# Fitting an antibody to a charged helical surface of dihydroneopterin aldolase

A surface that mixes nonpolar and charged side chains poses a chemical problem: covering it displaces water from both, and the charges are costly to strip of solvent. This largely helical site on dihydroneopterin aldolase from candidate division MSBL1 is such a surface, and the binder is an antibody Fv. All structures and outcomes here come from computer prediction, with nothing measured in a laboratory.

Target sequence: MPKNPQEDPAKEHFDSNTTDRERAIFEGAITLGAIYHQFVGAPIHDPKVLERAMEKTATAQPFTESAEVKITSDSGKKEPPYEYPELTGKMLEIGILAKYGEAQVELGMQYVPELDYPLMFIKTLNP

Starting design: VH: QVQLVQSGAEVKKPGASVKVSCKAFGYTFDSYIIHWVRQAPGQGLEWVGWIYPLLGIANYAQKFQGRVTMTRDTSISTAYMELSRLRSDDTAVYYCARENVLRYALDIWGQGTMVTVSS VL: DIQMTQSPSSVSASVGDRVTIACRASESIGTNLNWYQQRPGKAPQLLIYAASSLQSGVPSRFSGSGSGTDFTLTINSLQPEDFATYYCQQDKGSTSTFGGGTKLEIK

A model of the two together, with the target as the first chain:
């Protein structure tokens, strides 16, 4: 998996003014959105295995250094095996560490109750 | 009892494809990541990839990208690994193994499937 | 990708000896390091997970240590059944890598 601009065959397709930081943000945001949409709706047989699968899937993407996924399921009375809860954005906290060249950024996702929305955002930019 | 049972030995010519099966018994197949690992005669273990059977999501070692496909049939608790454009250095025993949830280690291994590629 | 270097490639020892096998990662893997035993003609078996935790049913003469890049498997008081090849494995992130193996021969 490419980690550096010199090893990046796709670089020519980006505007020549694109900074390494902008590229890192872009790649981290794609990774975050991809794993969210790929996994939301999955039945939660075991949240720890699902967290692991999401983390492994995220880190398989170009320029993704690491990922951390936490699933907090509802404490409702619904009982497996009749009905497994399905993964929703409300249950998810995600951190993605993306790198491109010397740039390093952290992308995040969490449910924001006042917005009623599973918000994806830039968490940390290195100084 | 928890176990993984693999399909029988295969003999193939260069350029062909092979599909190895791995049937799970005694646990909830969908809920555990399955890895594939191969071992050429007299050589060490080489990781090929993993599949998450619930969603069919897989990831492969770079060496095998474009030649390997991992799939599953959840209705019969079976994982598959298909390797295409075979060459003589693909001759190996191919293992499937289950990843333990909390230990992130391969705790249950299939018996192995010998794949021989010769002209 | 993370390379795993295992040493020695082989070792001869007597029953009752202590043997130490080393594994080094090309970058830090924390404690995401597992050890496997493979007897001739058999599938590998898990010995140690998370660098130092013994798998259920594994004799206490086996121990693991290390974190970061340097890891050690120690076998105290070798037994005849310990004749096997030992592999380390890293499982950090989306890919995995095995060490080249250490063949333990009993004199």
């Amino acid at each position: 998996m490419p980690k550096n601009p010199q090893e990046d065959p796709a670089k020519e397709h980006f505007d020549s003014n694109t900074t390494d930081r902008e590229r890192a943000i872009f790649e981290g945001a794609i990774t975050l959105g991809a794993i969210y949409h790929q996994f939301v709706g999955a039945p939660i047989h075991d949240p720890k295995v699902l967290e692991r699968a999401m983390e492994k899937t995220a880190t398989a993407q170009p320029f993704t250094e690491s990922a951390e996924v936490k699933i907090t399921s509802d404490s409702g009375k619904k009982e497996p095996p009749y009905e497994y809860p399905e993964l929703t954005g409300k249950m998810l906290e995600i951190g993605i560490l993306a790198k491109y060249g010397e740039a390093q950024v952290e992308l995040g996702m969490q449910y924001v109750p006042e917005l009623d929305y599973p918000l994806m955002f830039i968490k940390t930019l290195n100084p | 009892q928890v176990q993984l049972v693999q399909s029988g030995a295969e003999v193939k010519k260069p350029g062909a494809s092979v599909k190895v099966s791995c049937k799970a018994f005694g646990y909830t197949f969908d809920s555990y990541i399955i890895h594939w690992v191969r071992q050429a005669p007299g050589q060490g273990l080489e990781w090929v990839g993993w599949i998450y059977p619930l969603l069919g999501i897989a990831n492969y070692a770079q060496k095998f990208q474009g030649r390997v496909t991992m799939t599953r049939d959840t209705s019969i608790s079976t994982a598959y690994m298909e390797l295409s454009r075979l060459r003589s250095d693909d001759t190996a025993v191919y293992y499937c193994a289950r990843e333990n949830v909390l230990r992130y280690a391969l705790d249950i291994w299939g018996q192995g499937t010998m794949v021989t590629v010769s002209s | 990708d993370i390379q795993m270097t295992q040493s020695p490639s082989s070792v001869s020892a007597s029953v009752g000896d202590r043997v130490t096998i080393a594994c080094r990662a090309s970058e830090s893997i924390g404690t995401n390091l597992n050890w496997y035993q493979q007897r001739p003609g058999k599938a590998p078996q898990l010995l140690i997970y998370a660098a130092s935790s013994l798998q259920s049913g594994v004799p206490s003469r086996f121990s693991g240590s290390g974190s970061g890049t340097d890891f050690t498997l120690t076998i105290n008081s070798l037994q005849p059944e310990d004749f096997a090849t030992y592999y380390c494995q890293q499982d950090k992130g989306s890919t995995s890598t095995f060490g080249g193996g250490t063949k333990l021969e009993i004199k």

Numbering runs sequentially along each chain rather than by an antibody scheme. Binder residues carry the label VH or VL, and unlabelled residues belong to the target.

At the start, CDR-H2 covers target Phe39, Ala42, Val49, Leu50 and Ala53. Nearby, VH Glu99 pairs with target Arg52, and VL Asp91 with both Arg52 and Lys56. Each candidate is made from, and compared with, the baseline, meaning the best design so far.

## 1. VH p.Tyr104Arg

VH Tyr104, in CDR-H3, rests against target Arg52. With arginine in its place, predicted binding is stronger, and this candidate becomes the baseline.

VH Arg104 still touches Arg52 and adds a salt bridge to Glu55, which probably outweighs the cost of bringing two positive charges together. In CDR-L3, VL Gly93 loses its backbone hydrogen bond to Lys56, while VL Ser94 trades bonds to the Thr59 and Ala60 backbone for one to that of Lys56.

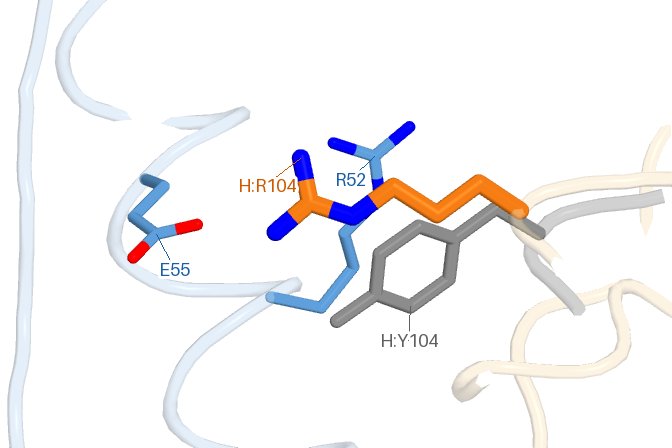
VH p.Tyr104Arg, with the old side chain in gray, the new one in orange, and target Arg52 and Glu55 in blue. Dashes in these pictures mark polar contacts in a single prediction; the discussion ignores those that don't recur across predictions.

## 2. VH p.Asp30Asn

VH Asp30, in CDR-H1, lies against target His45. Replacing the acid with its neutral amide leaves the ranking about level, so the baseline stands.

Asparagine makes the same contact, suggesting that a negative charge is not required here.

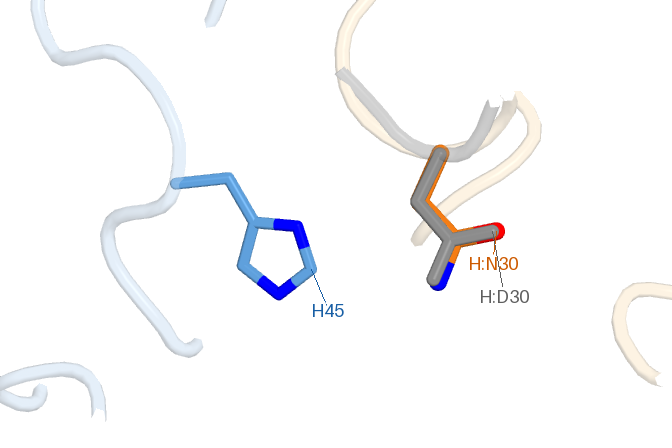
VH p.Asp30Asn beside target His45.

## 3. VH p.Tyr52Ile

The ring of VH Tyr52, in CDR-H2, spans target Phe39, Val49, Leu50 and Ala53. The isoleucine candidate is a comparable predicted binder and is not carried forward.

Isoleucine reaches only Ala53, and the surrounding contacts rearrange. VH Ile57 gains Thr57 and VH Leu102 gains Lys48, whereas VH Ile33 loses Ala53 and VH Leu55 loses Ala42. A smaller hydrophobic residue seems tolerable, perhaps because the new contacts offset the losses.

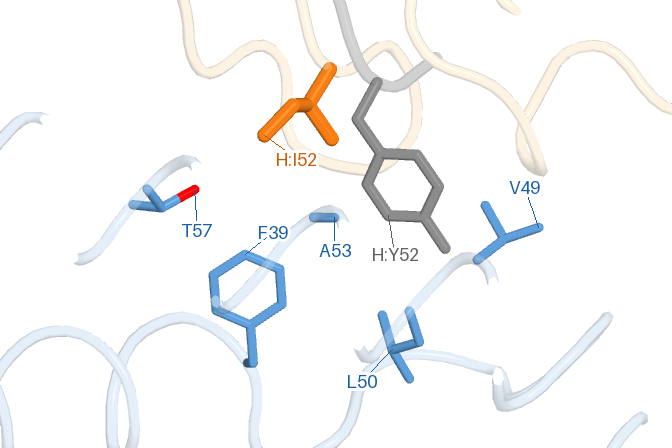
VH p.Tyr52Ile with target Phe39, Val49, Leu50, Ala53 and Thr57.

## 4. VH p.Ile33Gln

In the baseline, VH Ile33 of CDR-H1 nestles against target Arg52, Ala53 and Lys56. Glutamine makes predicted binding far weaker, and the mutation is discarded.

The amide hydrogen-bonds to Lys56, but the side chain no longer meets Arg52 or Ala53. VH Tyr52 also loses Val49, VH Ile57 loses Gln38, and the bridge from VH Arg104 to Glu55 breaks. New hydrogen bonds, including one from VH Ser31 to His45, apparently cannot repay this wider loosening.

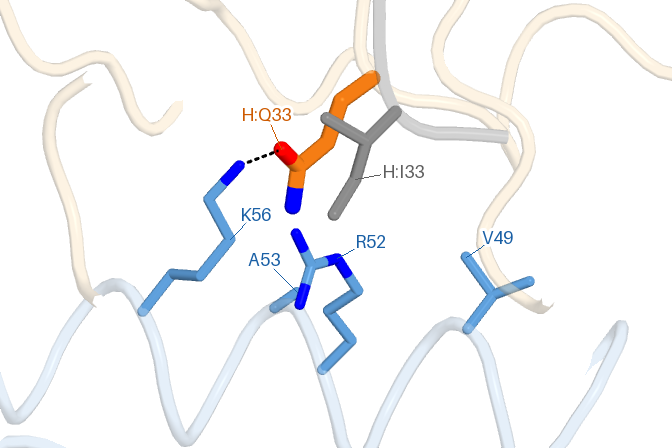
VH p.Ile33Gln with target Val49, Arg52, Ala53 and Lys56.

## 5. VH p.Thr28Ser

VH Thr28, in CDR-H1, only grazes target His45. Serine performs about equally in silico, and threonine stays.

The contact remains marginal, so the missing methyl group probably contributes little.

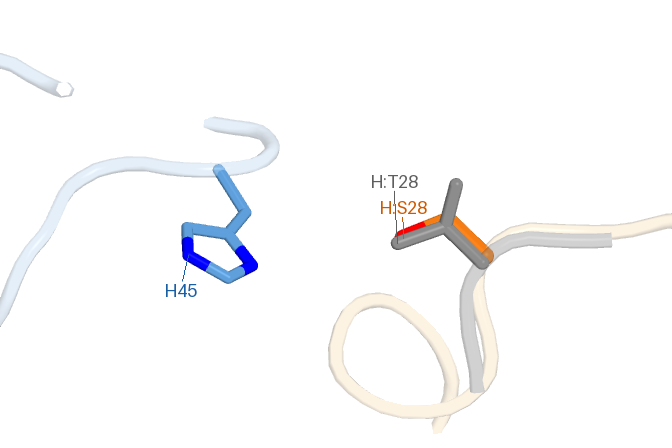
VH p.Thr28Ser near target His45.

## 6. VL p.Asp91Ile

VL Asp91, in CDR-L3, forms a salt bridge with target Arg52. Predicted binding is essentially unchanged with isoleucine, and the baseline is retained.

A backbone hydrogen bond to Arg52 replaces the ion pair, and VL Ser94 shifts a hydrogen bond from the Lys56 backbone to that of Thr59. This acid may be dispensable because VH Glu99 also pairs with Arg52.

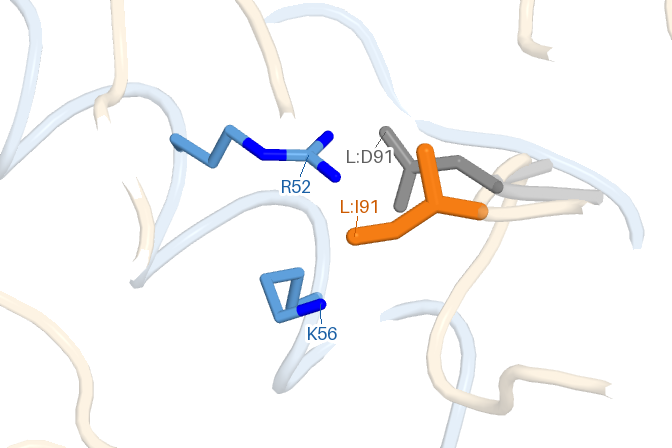
VL p.Asp91Ile with target Arg52 and Lys56.

## 7. VH p.Thr28Val

This mutation exchanges the hydroxyl of VH Thr28, at the fringe of target His45, for a methyl group. The candidate ranks alongside the baseline and is set aside.

Valine makes no lasting target contact, which suggests that the original glancing touch is worth little.

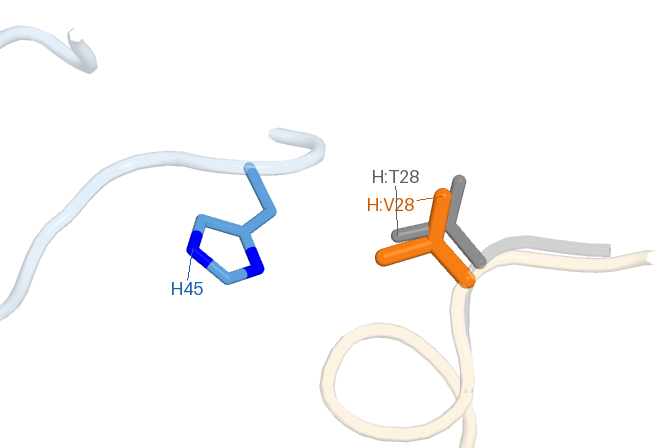
VH p.Thr28Val near target His45.

## 8. VH p.Ile33Thr

Threonine keeps the β-branch of VH Ile33 but is shorter and more polar than the side chain that meets target Arg52, Ala53 and Lys56. The candidate underperforms in silico, so isoleucine remains.

VH Thr33 merely brushes Lys56, and VH Arg104 again loses Glu55, although VH Ser31 gains a hydrogen bond to His45. Taken with glutamine, this result suggests that the position needs nonpolar bulk to seat the helix.

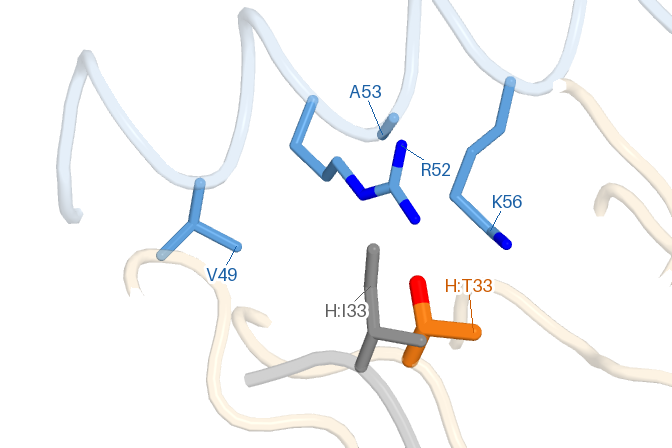
VH p.Ile33Thr with target Val49, Arg52, Ala53 and Lys56.

## 9. VH p.Thr28Gln

VH Thr28, scarcely within reach of target His45, now becomes the longer glutamine. The ranking hardly moves, and the mutation is not kept.

Glutamine hydrogen-bonds to His45 and Tyr84, and VH Asp30 switches from leaning on His45 to hydrogen-bonding with it. Such peripheral bonds may simply replace equally good ones to water.

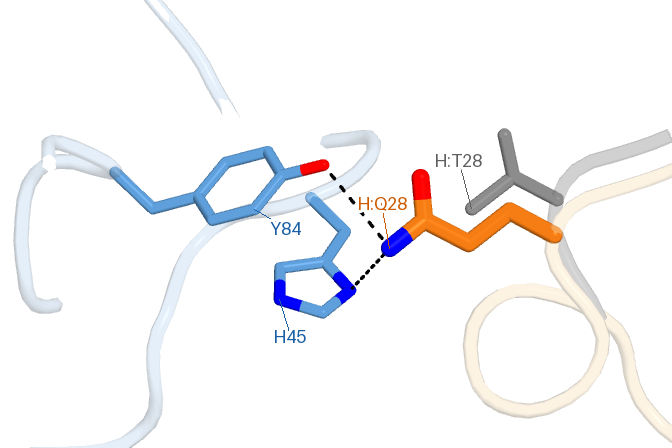
VH p.Thr28Gln with target His45 and Tyr84.

## 10. VH p.Tyr32Arg

VH Tyr32, in CDR-H1, makes faint contact with target Val49. Arginine gives a similar predicted binder, leaving the baseline in place.

It too only skims Val49 and forms no salt bridge, so neither side chain seems to contribute much.

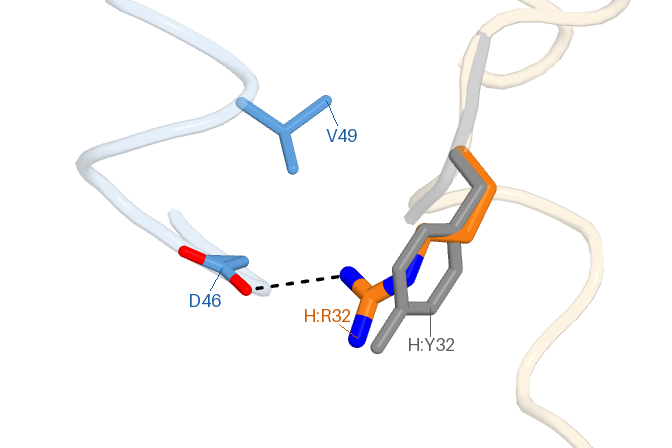
VH p.Tyr32Arg with target Asp46 and Val49.

## 11. VL p.Ser96Ala

VL Ser96, in CDR-L3, has no consistent contact with the target. Removing its hydroxyl leaves predicted binding about the same, and serine is retained.

Alanine is likewise out of contact. VL Asp91 loses its salt bridge to Arg52, a second hint that this pair is expendable.

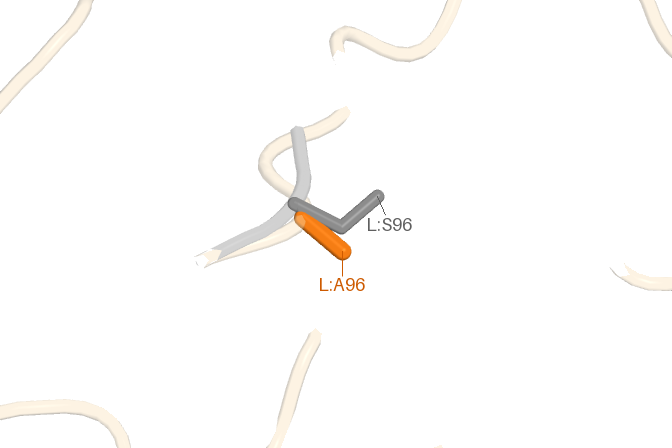
VL p.Ser96Ala, with no target residue close enough to be drawn.

## 12. VH p.Tyr52Asn

A small amide replaces the ring of VH Tyr52, which covers target Phe39, Val49, Leu50 and Ala53. The candidate ranks far lower and is dropped.

The prediction cannot place this antibody reliably, so its contacts cannot be interpreted. Since isoleucine is tolerated, a reasonable inference is that the patch needs a hydrophobic partner, though not necessarily an aromatic one.

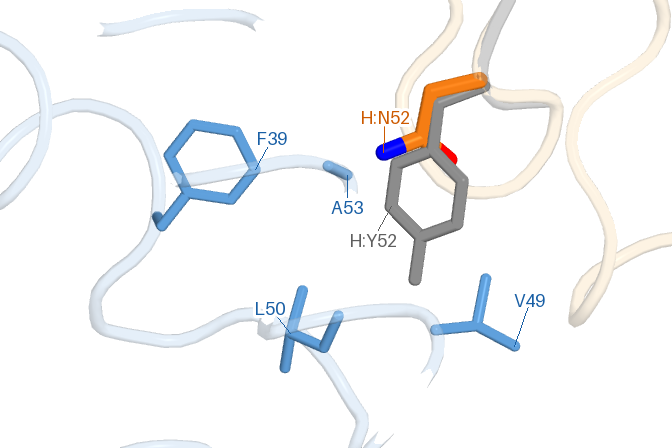
VH p.Tyr52Asn laid onto the baseline pose, with target Phe39, Val49, Leu50 and Ala53.

## 13. VH p.Asp30Thr

Threonine puts a hydroxyl where VH Asp30 abuts target His45. This candidate roughly matches the baseline in silico and does not replace it.

The contact becomes a hydrogen bond to His45. As aspartate, asparagine and threonine rank alike, the position appears to accept various small polar groups.

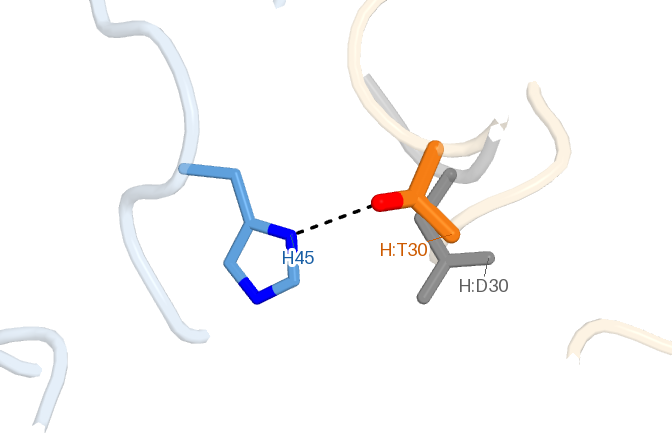
VH p.Asp30Thr beside target His45.

## 14. VH p.Glu99Tyr

VH Glu99, in CDR-H3, forms an ion pair with target Arg52. The tyrosine candidate is a poorer predicted binder, and glutamate stays.

The ring lies against Lys56 but offers no countercharge. The bridges from VL Asp91 to Arg52 and from VH Arg104 to Glu55 also disappear, and VH Ile33 loses Lys56. Leaving Arg52 without either acidic partner is a likely cost, and the bulky ring may also displace its neighbours.

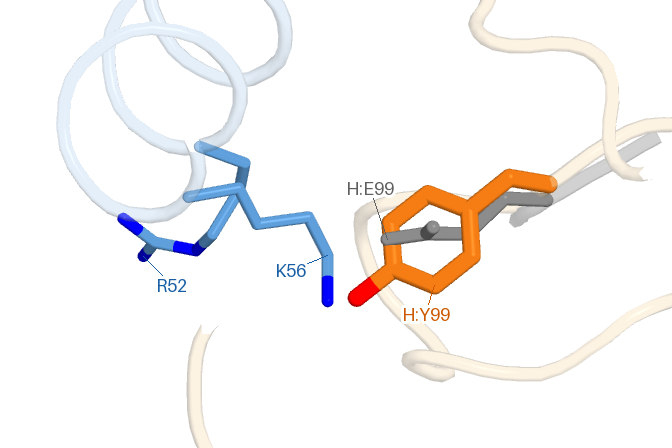
VH p.Glu99Tyr with target Arg52 and Lys56.

## 15. VH p.Leu102Asp

VH Leu102, in CDR-H3, makes no persistent contact with the target. With aspartate there, the candidate outperforms the baseline in silico and takes its place.

VH Asp102 forms a salt bridge with Lys48, and no other contacts change. The gain plausibly comes from giving an idle position a complementary charge without disturbing the existing interface.

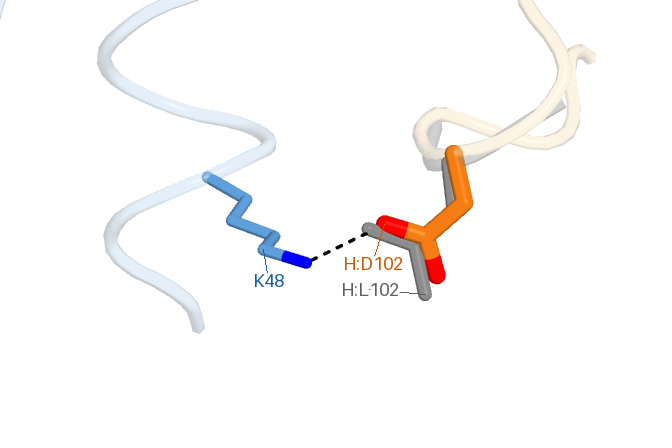
VH p.Leu102Asp beside target Lys48.

## 16. VH p.His35Tyr

VH His35, in CDR-H1, just reaches target Lys56. Tyrosine brings no clear change in predicted binding and is not adopted.

It hydrogen-bonds to Lys56, while VL Ser94 exchanges its bond to the Lys56 backbone for bonds to that of Thr59 and Ala60. Lys56 already has several partners, so another may add little.

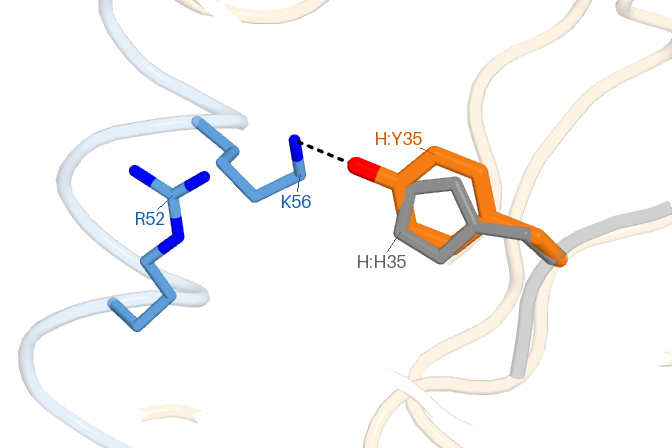
VH p.His35Tyr with target Arg52 and Lys56.

## 17. VH p.Leu54Pro

VH Leu54, in CDR-H2, sits against Pro43 and His45 in a target loop. The proline candidate ranks higher and becomes the baseline.

VH Pro54 keeps only the His45 contact, and VH Ile33 now also reaches Val49. Proline restricts the backbone and might hold the binder loop in a favorable shape, but the contacts alone do not settle the reason.

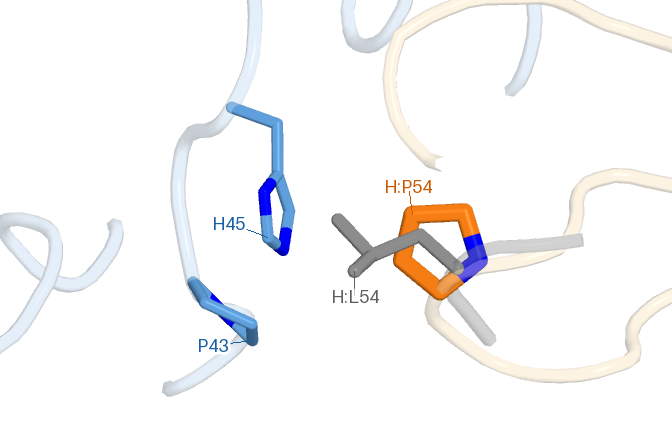
VH p.Leu54Pro with target Pro43 and His45.

## The resulting design

The best design combines VH p.Tyr104Arg, VH p.Leu102Asp and VH p.Leu54Pro, with VL unchanged. It ranks far higher than the starting design, and its interface is predicted with confidence.

Final design: VH: QVQLVQSGAEVKKPGASVKVSCKAFGYTFDSYIIHWVRQAPGQGLEWVGWIYPPLGIANYAQKFQGRVTMTRDTSISTAYMELSRLRSDDTAVYYCARENVDRRALDIWGQGTMVTVSS VL: DIQMTQSPSSVSASVGDRVTIACRASESIGTNLNWYQQRPGKAPQLLIYAASSLQSGVPSRFSGSGSGTDFTLTINSLQPEDFATYYCQQDKGSTSTFGGGTKLEIK

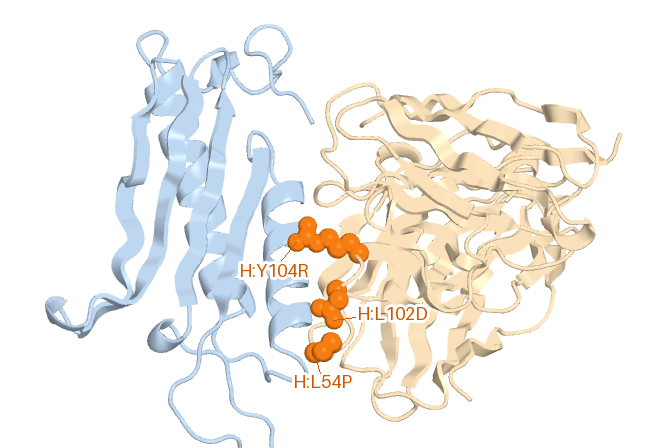
The final complex, with the target in pale blue, the binder in pale orange, and the side chains that differ from the start as orange spheres.

## What this target wants from a binder

The predictions favor a hydrophobic centre. VH Ile33 lies along target Val49, Arg52, Ala53 and Lys56, while VH Tyr52 covers Phe39, Val49, Leu50 and Ala53 and can give way to isoleucine. VH Trp50, VH Leu55, VH Ile57, VH Val101 and VL Ser94 extend the contact surface, although no candidate tests them.

Around this centre, the predictions favor complementary charges on CDR-H3: VH Glu99 for Arg52 and Lys56, VH Asp102 for Lys48, and VH Arg104 for Glu55. Beside target His45, they prefer proline to leucine at VH position 54. The mutations tried at VH positions 28, 30, 32 and 35 and VL positions 91 and 96 make little difference, even when they add hydrogen bonds.

By these predictions, the changes to avoid are polar replacements for VH Ile33, a small polar residue in place of VH Tyr52, and a bulky neutral ring in place of VH Glu99.